Designing a minibinder against a Brucella Mor domain protein

The target is the Mor transcription activator domain-containing protein from Brucella endophytica.

Target sequence: MEAQLRELLGDEDFLKLVENYGGIRLFVPSFGANEMTNVERVLGADAARKLAELWGGDYLVPPLARTFRAIRYQRDGLSNAKIAQRLGITESGVVRIFSRENAARRVRREKLRGGLDTAGSTRSGSTIA

Starting minibinder sequence: DDEDRMSRILKRIMRIYFFLYVEFKRRVRERYRENGGDDEEAEEAIERAERSFQSMLSTSRRIRRLLARLRRRRRRRRR

In silico complex, binder last:
Amino acid sequence: MEAQLRELLGDEDFLKLVENYGGIRLFVPSFGANEMTNVERVLGADAARKLAELWGGDYLVPPLARTFRAIRYQRDGLSNAKIAQRLGITESGVVRIFSRENAARRVRREKLRGGLDTAGSTRSGSTIA
Amino acid sequence: DDEDRMSRILKRIMRIYFFLYVEFKRRVRERYRENGGDDEEAEEAIERAERSFQSMLSTSRRIRRLLARLRRRRRRRRR
């Protein structure tokens, strides 16, 4: 869900969506509304139009997107304490998010390096499924 | 009613297609990064996928408009 909404809206409008509606059931108005909808007021006309294309007349439950938001807020210069306040979690919870993300980045890096180095080995080319 | 059900089904199909399209683009972008950002085939594949998605979206819009017209016509006959 997160990847699809980020692709549909772009990261800036996705951030608005999850900050305002993350974890709640959002009704998405259909095409052709003659009046400014609540979704348009909160997210802007372009984001509202994109959502209506796929979810118009239906409900959407946006993700909380804690990892995305934590990374964005850190890039914006917020402290772990400020990030915790915005996410509604503990500061140790924020530390765990970054710990998991750093570990995931290291695994991806090792996988790419291993793929480059394994031309004569048994690793990536050996699949039983 | 049948037109409303068909419209809901069509939107669900478009969501599934969009999710697959996003996953396809993510895999192609990963290949692009593995090649140091110099992979003309990956760029062309993304462009083709975007054109295909837009074509499907346009078709979906036309079908939904037709279903809406048919629904309004049936409601008027019942009145």

All structures and binding outcomes here are computed predictions, not measurements.

Q: Trial 1 makes mutations K25E and R64P in the starting binder, the current lead. Keep or toss, on predicted binding?

A: Toss; predicted binding worsens greatly, and no reliable complex emerges. Binder Lys25 and Arg64 originally form salt bridges with target Glu7 and Glu53, respectively. Glutamate would repel Glu7, while proline removes a positive charge and may distort the second helix. Either could be responsible.

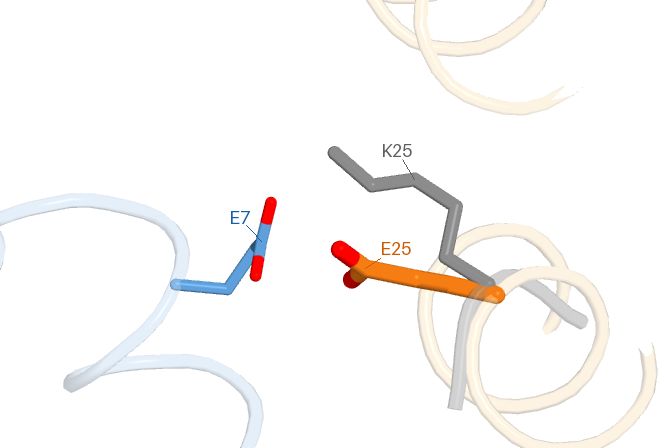
K25E near target Glu7, overlaid on the earlier pose, with the old side chain gray, the new one orange and target residues blue. Only one of the repeated predictions is pictured each time, with dashes for its possible hydrogen bonds; the text goes by what most predictions agree on, which may be fewer bonds.

Q: Is predicted binding lower or higher after R15N and L57N in trial 2?

A: Much lower, with no trustworthy pose. Binder Arg15, on the first helix, normally hydrogen-bonds to the target's Leu54 backbone, lies against Trp55 and pairs with Asp58. Short, neutral asparagine is unlikely to do all that. Binder Leu57 also gives up the nonpolar side chain that rests against target Glu53.

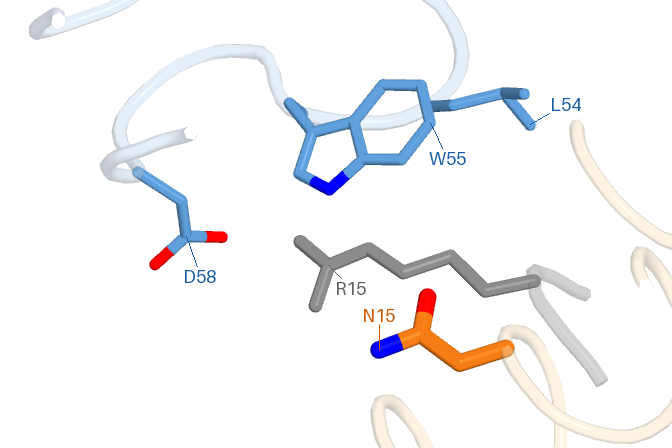
R15N with target Leu54, Trp55 and Asp58.

Q: If the trial 3 variant, K11T with F18K, were built, would it be expected to outbind the current lead?

A: Probably not; it would fall far short, and its placement is uncertain. Binder Phe18 nestles among target Gln4, Glu7, Leu8 and Leu54, where the leucines probably make a charged lysine unwelcome. Threonine may also be too short to keep binder Lys11's hydrogen bond to the target's Gly56 backbone.

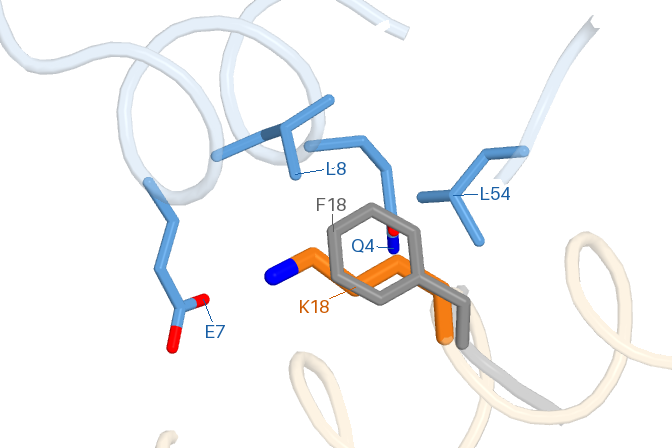
F18K with target Gln4, Glu7, Leu8 and Leu54.

Q: Do K25L, E34K and L57M in trial 4 raise, lower or preserve predicted binding?

A: They preserve it, and the current lead stays. Binder Leu25 trades the salt bridge with target Glu7 for packing against it, suggesting that this bridge is dispensable. Binder Met57 touches target Leu54 as well as Glu53, and the binder's new Lys34 only grazes target Leu112 and Leu116.

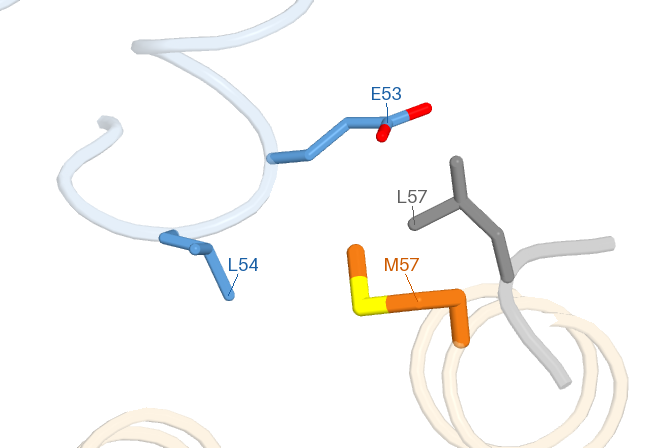
L57M with target Glu53 and Leu54.

Q: Could you say whether R15I with F18Y, in trial 5, is predicted to favor binding?

A: No, it is unfavorable. Binder Ile15 touches only target Leu54, losing arginine's hydrogen bond, salt bridge and Trp55 contact. Binder Tyr18 adds hydrogen bonds to the backbone of target Gln4 and Leu8 but leaves Glu7, and binder Val22 slips off target Ala3. The new bonds apparently cannot offset the losses.

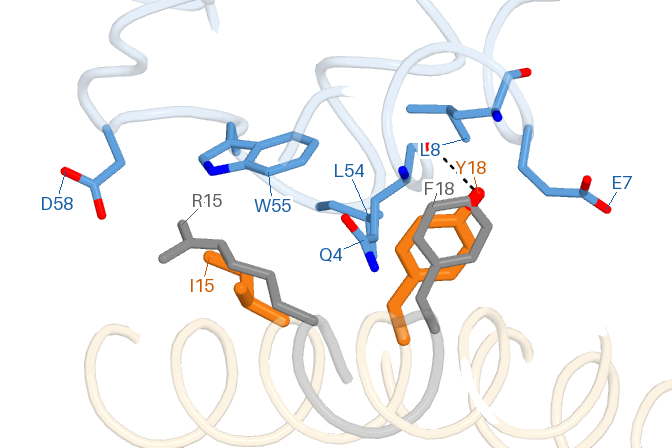
F18Y and R15I with target Gln4, Glu7, Leu8, Leu54, Trp55 and Asp58.

Q: Trial 6 combines R12G, R15L and F18Y: keep or toss, going by the prediction?

A: Toss; modelled binding drops sharply, and the binder finds no dependable position. Leucine cannot supply binder Arg15's polar bonds, and tyrosine again brings a hydroxyl to the target's leucine patch. Binder Arg12 has no stable target contact, but glycine there may loosen the helix.

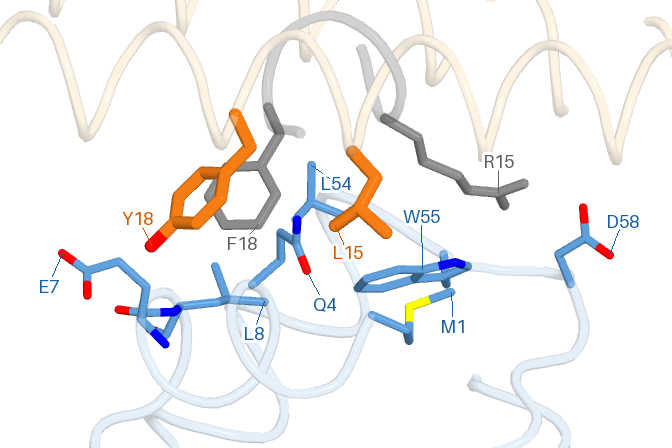
R15L and F18Y with target Gln4, Glu7, Leu8, Leu54, Trp55 and Asp58.

Q: After R15K, R29K and R61K in trial 7, is computed binding lower or higher?

A: Lower, although every charge is retained. Binder Lys15 keeps target Trp55 and Asp58 but loses the Leu54 backbone bond. Binder Lys29 drops the salt bridge to target Glu7. Binder Lys61 still pairs with target Glu53, though binder Leu57 no longer touches it. Arginine's reach and broader hydrogen-bonding group may matter beyond its charge.

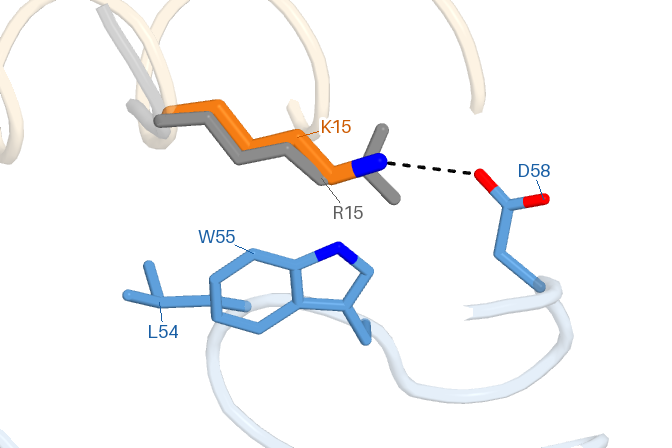
R15K with target Leu54, Trp55 and Asp58.

Q: Would trial 8's variant, with F18T, V22S and L57R, be expected to beat the current lead?

A: Probably not; they would be about even, so the lead stands. Binder Thr18 loses target Leu8 and Leu54, and binder Ser22 loses target Gln4. Binder Phe19 also leaves target Met1 and Trp55, and binder Arg26 leaves target Ala3.

Gains may compensate. Binder Arg57 adds a salt bridge to target Glu53, while binder Lys11, Arg15 and Tyr21 pick up contacts with target Leu54, Gln4 and Glu7, respectively.

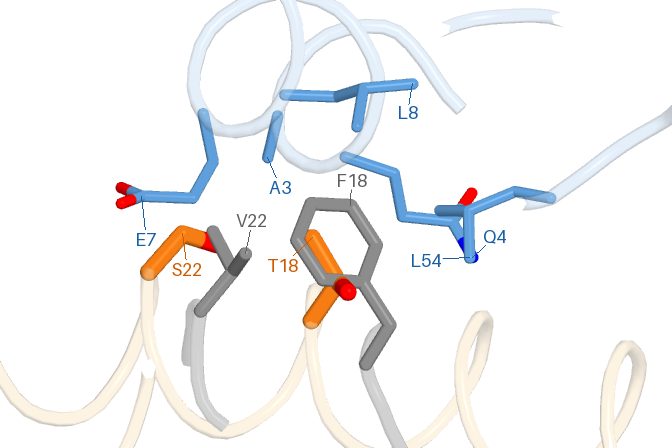
F18T and V22S with target Ala3, Gln4, Glu7, Leu8 and Leu54.

Q: In trial 9, is predicted binding raised, lowered or preserved by K11D, R15I and R29Q?

A: It is greatly lowered, leaving no credible pose. The binder loses the side chains that bond to the target's Gly56 backbone, Asp58 and Glu7. Removing these positive charges and adding a negative one probably suits this acidic surface poorly.

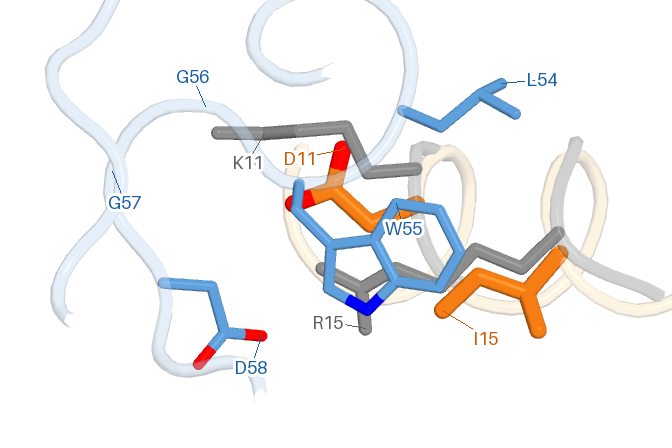
R15I and K11D, overlaid on the earlier pose, with target Leu54 through Asp58.

Q: Are D2P, R27N and A45K, in trial 10, expected to be favorable for binding?

A: They are neutral, and are not carried forward. None of these binder positions holds a lasting target contact before or after. This proline sits at the very start of the first helix, where it is usually easy to accommodate.

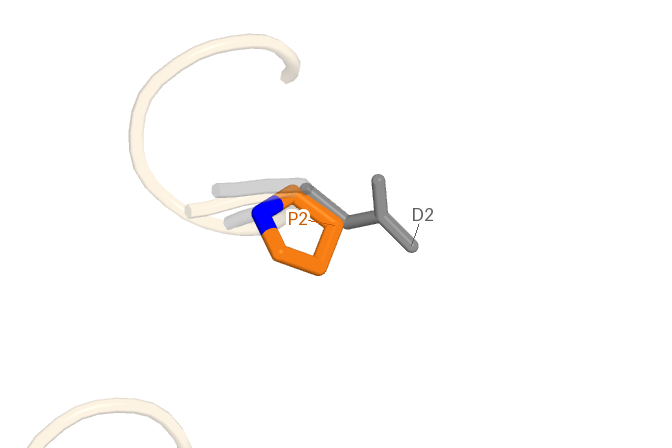
D2P, with the old binder overlaid on the new pose and no target residue close enough to draw.

Q: Trial 11 pairs R15Y with F18L. Does the prediction say keep or toss?

A: Toss; predicted binding worsens, and the pose is too uncertain to read. Tyrosine cannot reproduce binder Arg15's salt bridge to target Asp58. Leucine keeps binder position 18 nonpolar but may cover less of the target's leucine patch. Their separate effects are unknown.

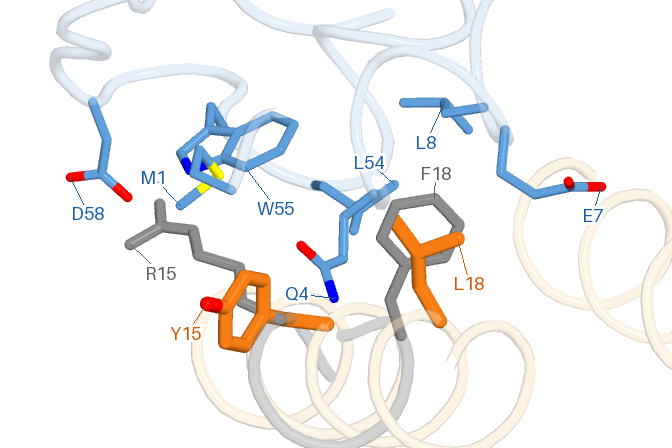
F18L and R15Y with target Gln4, Glu7, Leu8, Leu54, Trp55 and Asp58.

Q: Is modelled binding lower or higher with F18I, V22E and E34Q in trial 12?

A: Far lower, without a reliable complex. Binder Val22 normally sits against target Ala3, Gln4 and Glu7, so glutamate there plausibly meets repulsion from Glu7. Isoleucine also reshapes the neighboring contact at binder position 18, while binder Glu34 has no steady contact to lose.

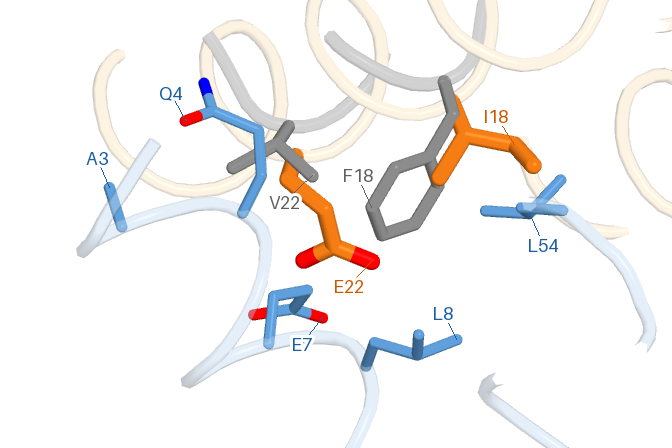
F18I and V22E, overlaid on the earlier pose, with target Ala3, Gln4, Glu7, Leu8 and Leu54.

Q: If built, would trial 13's F19Y, V22T and R26Q variant be expected to outbind the current lead?

A: Probably not; it would fall short. Binder Tyr19 keeps target Gln4 but loses Met1 and Trp55. Binder Thr22 gains a hydrogen bond to target Gln4, yet both it and binder Gln26 let go of target Ala3. Similar contacts vanish in trial 8 without a net cost, so these losses alone may not explain the decline.

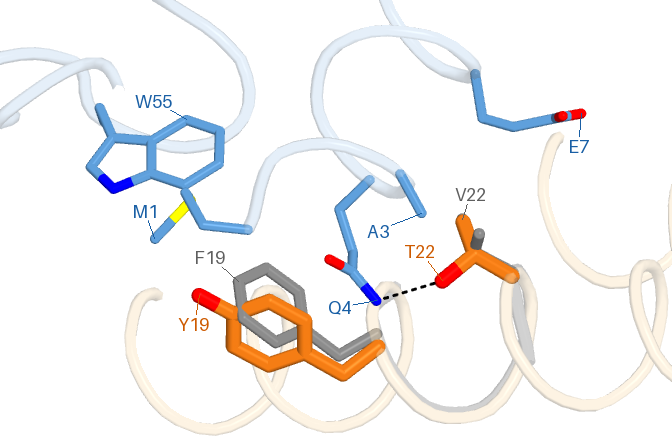
V22T and F19Y with target Met1, Ala3, Gln4, Glu7 and Trp55.

Q: Do trial 14's F18M, V22A and R26A raise, lower or preserve computed binding?

A: They lower it, and no pose can be trusted. These binder positions line one face of the first helix, against target Ala3, Gln4, Glu7 and Leu8. Trimming them together may leave too little packing, with no added salt bridge to compensate.

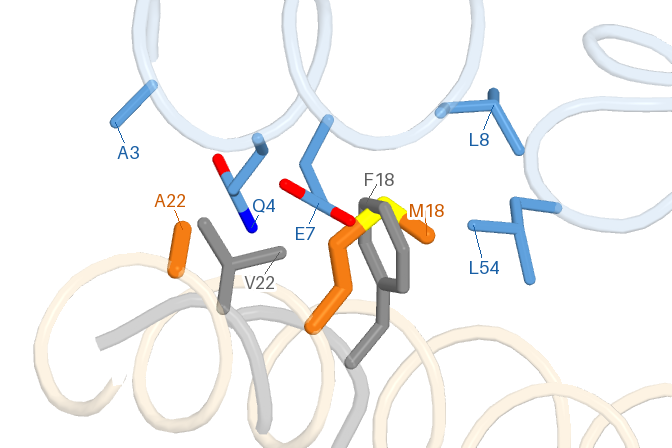
F18M and V22A with target Ala3, Gln4, Glu7, Leu8 and Leu54.

Q: Could you say whether M14W, F19H and K25R, in trial 15, are predicted to help binding?

A: No, they are strongly unfavorable, and the binder's placement is unresolved. Binder Met14 only brushes target Leu54, and bulky tryptophan might crowd that spot. Histidine puts a more polar ring at binder position 19, by target Met1 and Trp55, while arginine retains the charge facing target Glu7. The cause remains unclear.

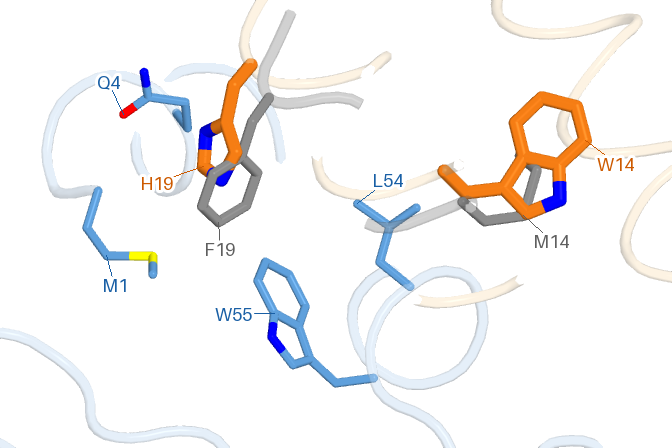
F19H and M14W with target Met1, Gln4, Leu54 and Trp55.

Q: Trial 16 makes R15L and R26T: keep or toss, on modelled binding?

A: Toss; modelled binding worsens. Binder Leu15 lies against target Leu54 and Trp55 but forms neither the backbone hydrogen bond nor the Asp58 salt bridge. Binder Thr26 loses target Ala3. Nonpolar contact alone seems insufficient at position 15, though the two mutations are not separated.

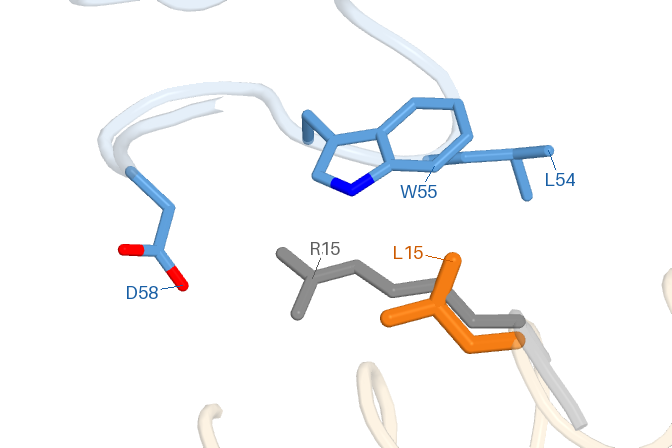
R15L with target Leu54, Trp55 and Asp58.

Q: Is predicted binding lower or higher after K11R and F19A in trial 17?

A: Higher, and this variant becomes the current lead. Where lysine bonds to the target's Gly56 backbone, binder Arg11 bonds to the backbone of Ala52 and Glu53 and rests against Leu54 and Gly56. Arginine's branched tip plausibly suits the carbonyls exposed at the end of this target helix. Binder Ala19 retains only target Gln4.

Elsewhere, binder Arg12 gains a salt bridge to target Asp58, binder Glu50 no longer sits close to the like-charged target Glu7, and binder Arg26 leaves target Ala3. Neither mutation can be credited alone.

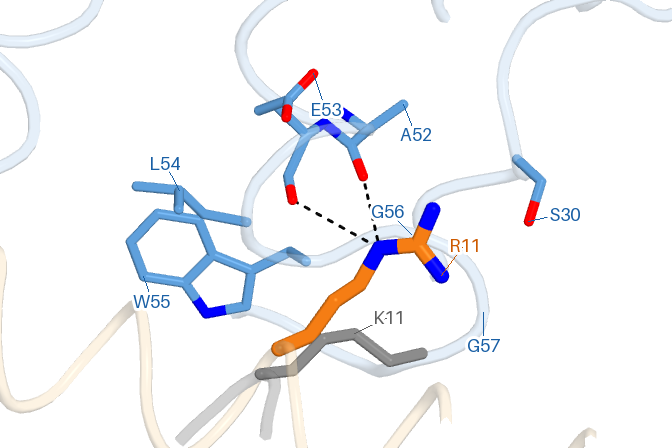
K11R with target Ser30 and Ala52 through Gly57.

Q: Would trial 18's variant, with R11P, A19L and R29Y, be expected to beat the current lead?

A: Probably not; it would fall far short. Binder Pro11 touches only target Leu54, loses the backbone hydrogen bonds and may kink its helix. Binder Leu19 touches target Gln4 just as alanine does, and binder position 29, already disengaged in this lead, stays so. The pose shifts: binder Val22 leaves target Ala3 and Gln4, and binder Arg64 exchanges its salt bridge with target Glu53 for a backbone bond and packing.

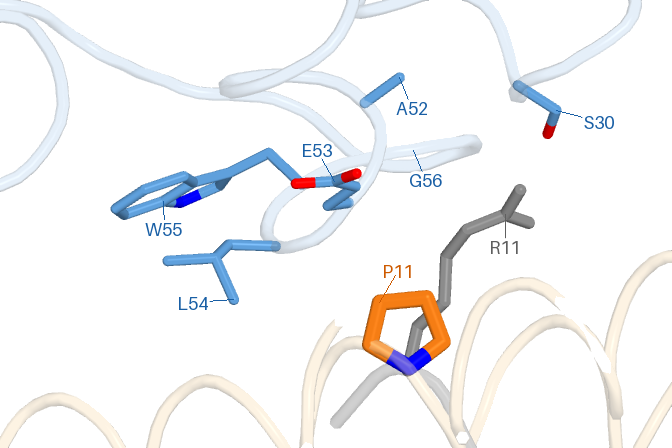
R11P with target Ser30 and Ala52 through Gly56.

Q: Do R29E, Y32R and E50R in trial 19 raise, lower or preserve predicted binding?

A: They raise it, and all are carried forward. None of these binder positions contacts the target steadily before or after, but binder Tyr21 and Lys25 now pack against target Glu7. A more favorable charge distribution or a subtle helix adjustment could be responsible; the contacts do not settle it.

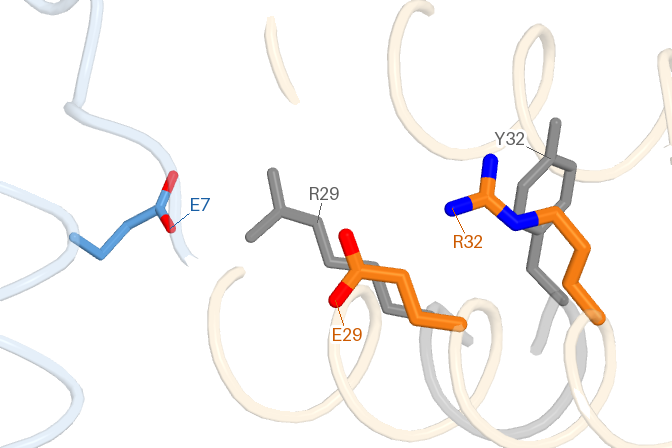
R29E and Y32R with target Glu7.

Q: Which design is best overall?

A: The trial 19 variant, carrying K11R, F19A, R29E, Y32R and E50R. It is predicted to bind far better than the starting design, with a confidently modelled interface.

Final sequence: DDEDRMSRILRRIMRIYFALYVEFKRRVEERRRENGGDDEEAEEAIERARRSFQSMLSTSRRIRRLLARLRRRRRRRRR

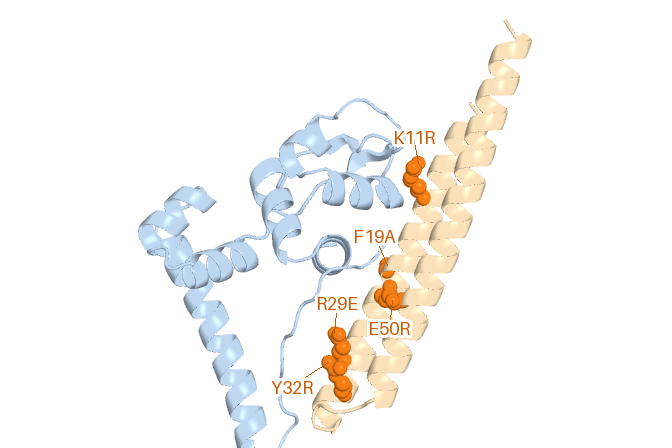
The final complex, with the target pale blue, the binder pale orange and side chains that differ from the start as orange spheres.

Q: What does this target want from a binder?

A: The predictions favor arginines along the binder's first helix, facing target Ala52 through Asp58. In the final design, binder Arg11 bonds to the target's Ala52 and Gly56 backbone, and binder Arg12 pairs with target Asp58. Binder Arg15 combines a Leu54 backbone bond, packing on Leu54 and Trp55, and an Asp58 salt bridge. Every variant replacing it fares worse, though always alongside other mutations.

Next comes packing, with binder Phe18 against target Gln4, Glu7, Leu8 and Leu54, and binder Val22 against target Ala3, Gln4 and Glu7. Smaller polar residues there break even only in a variant that also adds Arg57. Alanine suffices at binder position 19, at least alongside Arg11.

Binder Tyr21 and Lys25 flank target Glu7. On the second helix, binder Leu57 rests against target Glu53, while binder Arg61 and Arg64 form salt bridges with it. The predictions argue against acidic residues at binder positions 11, 22 and 25, proline within the contacting helical stretches, and loss of the long, positive side chains at positions 11 and 15.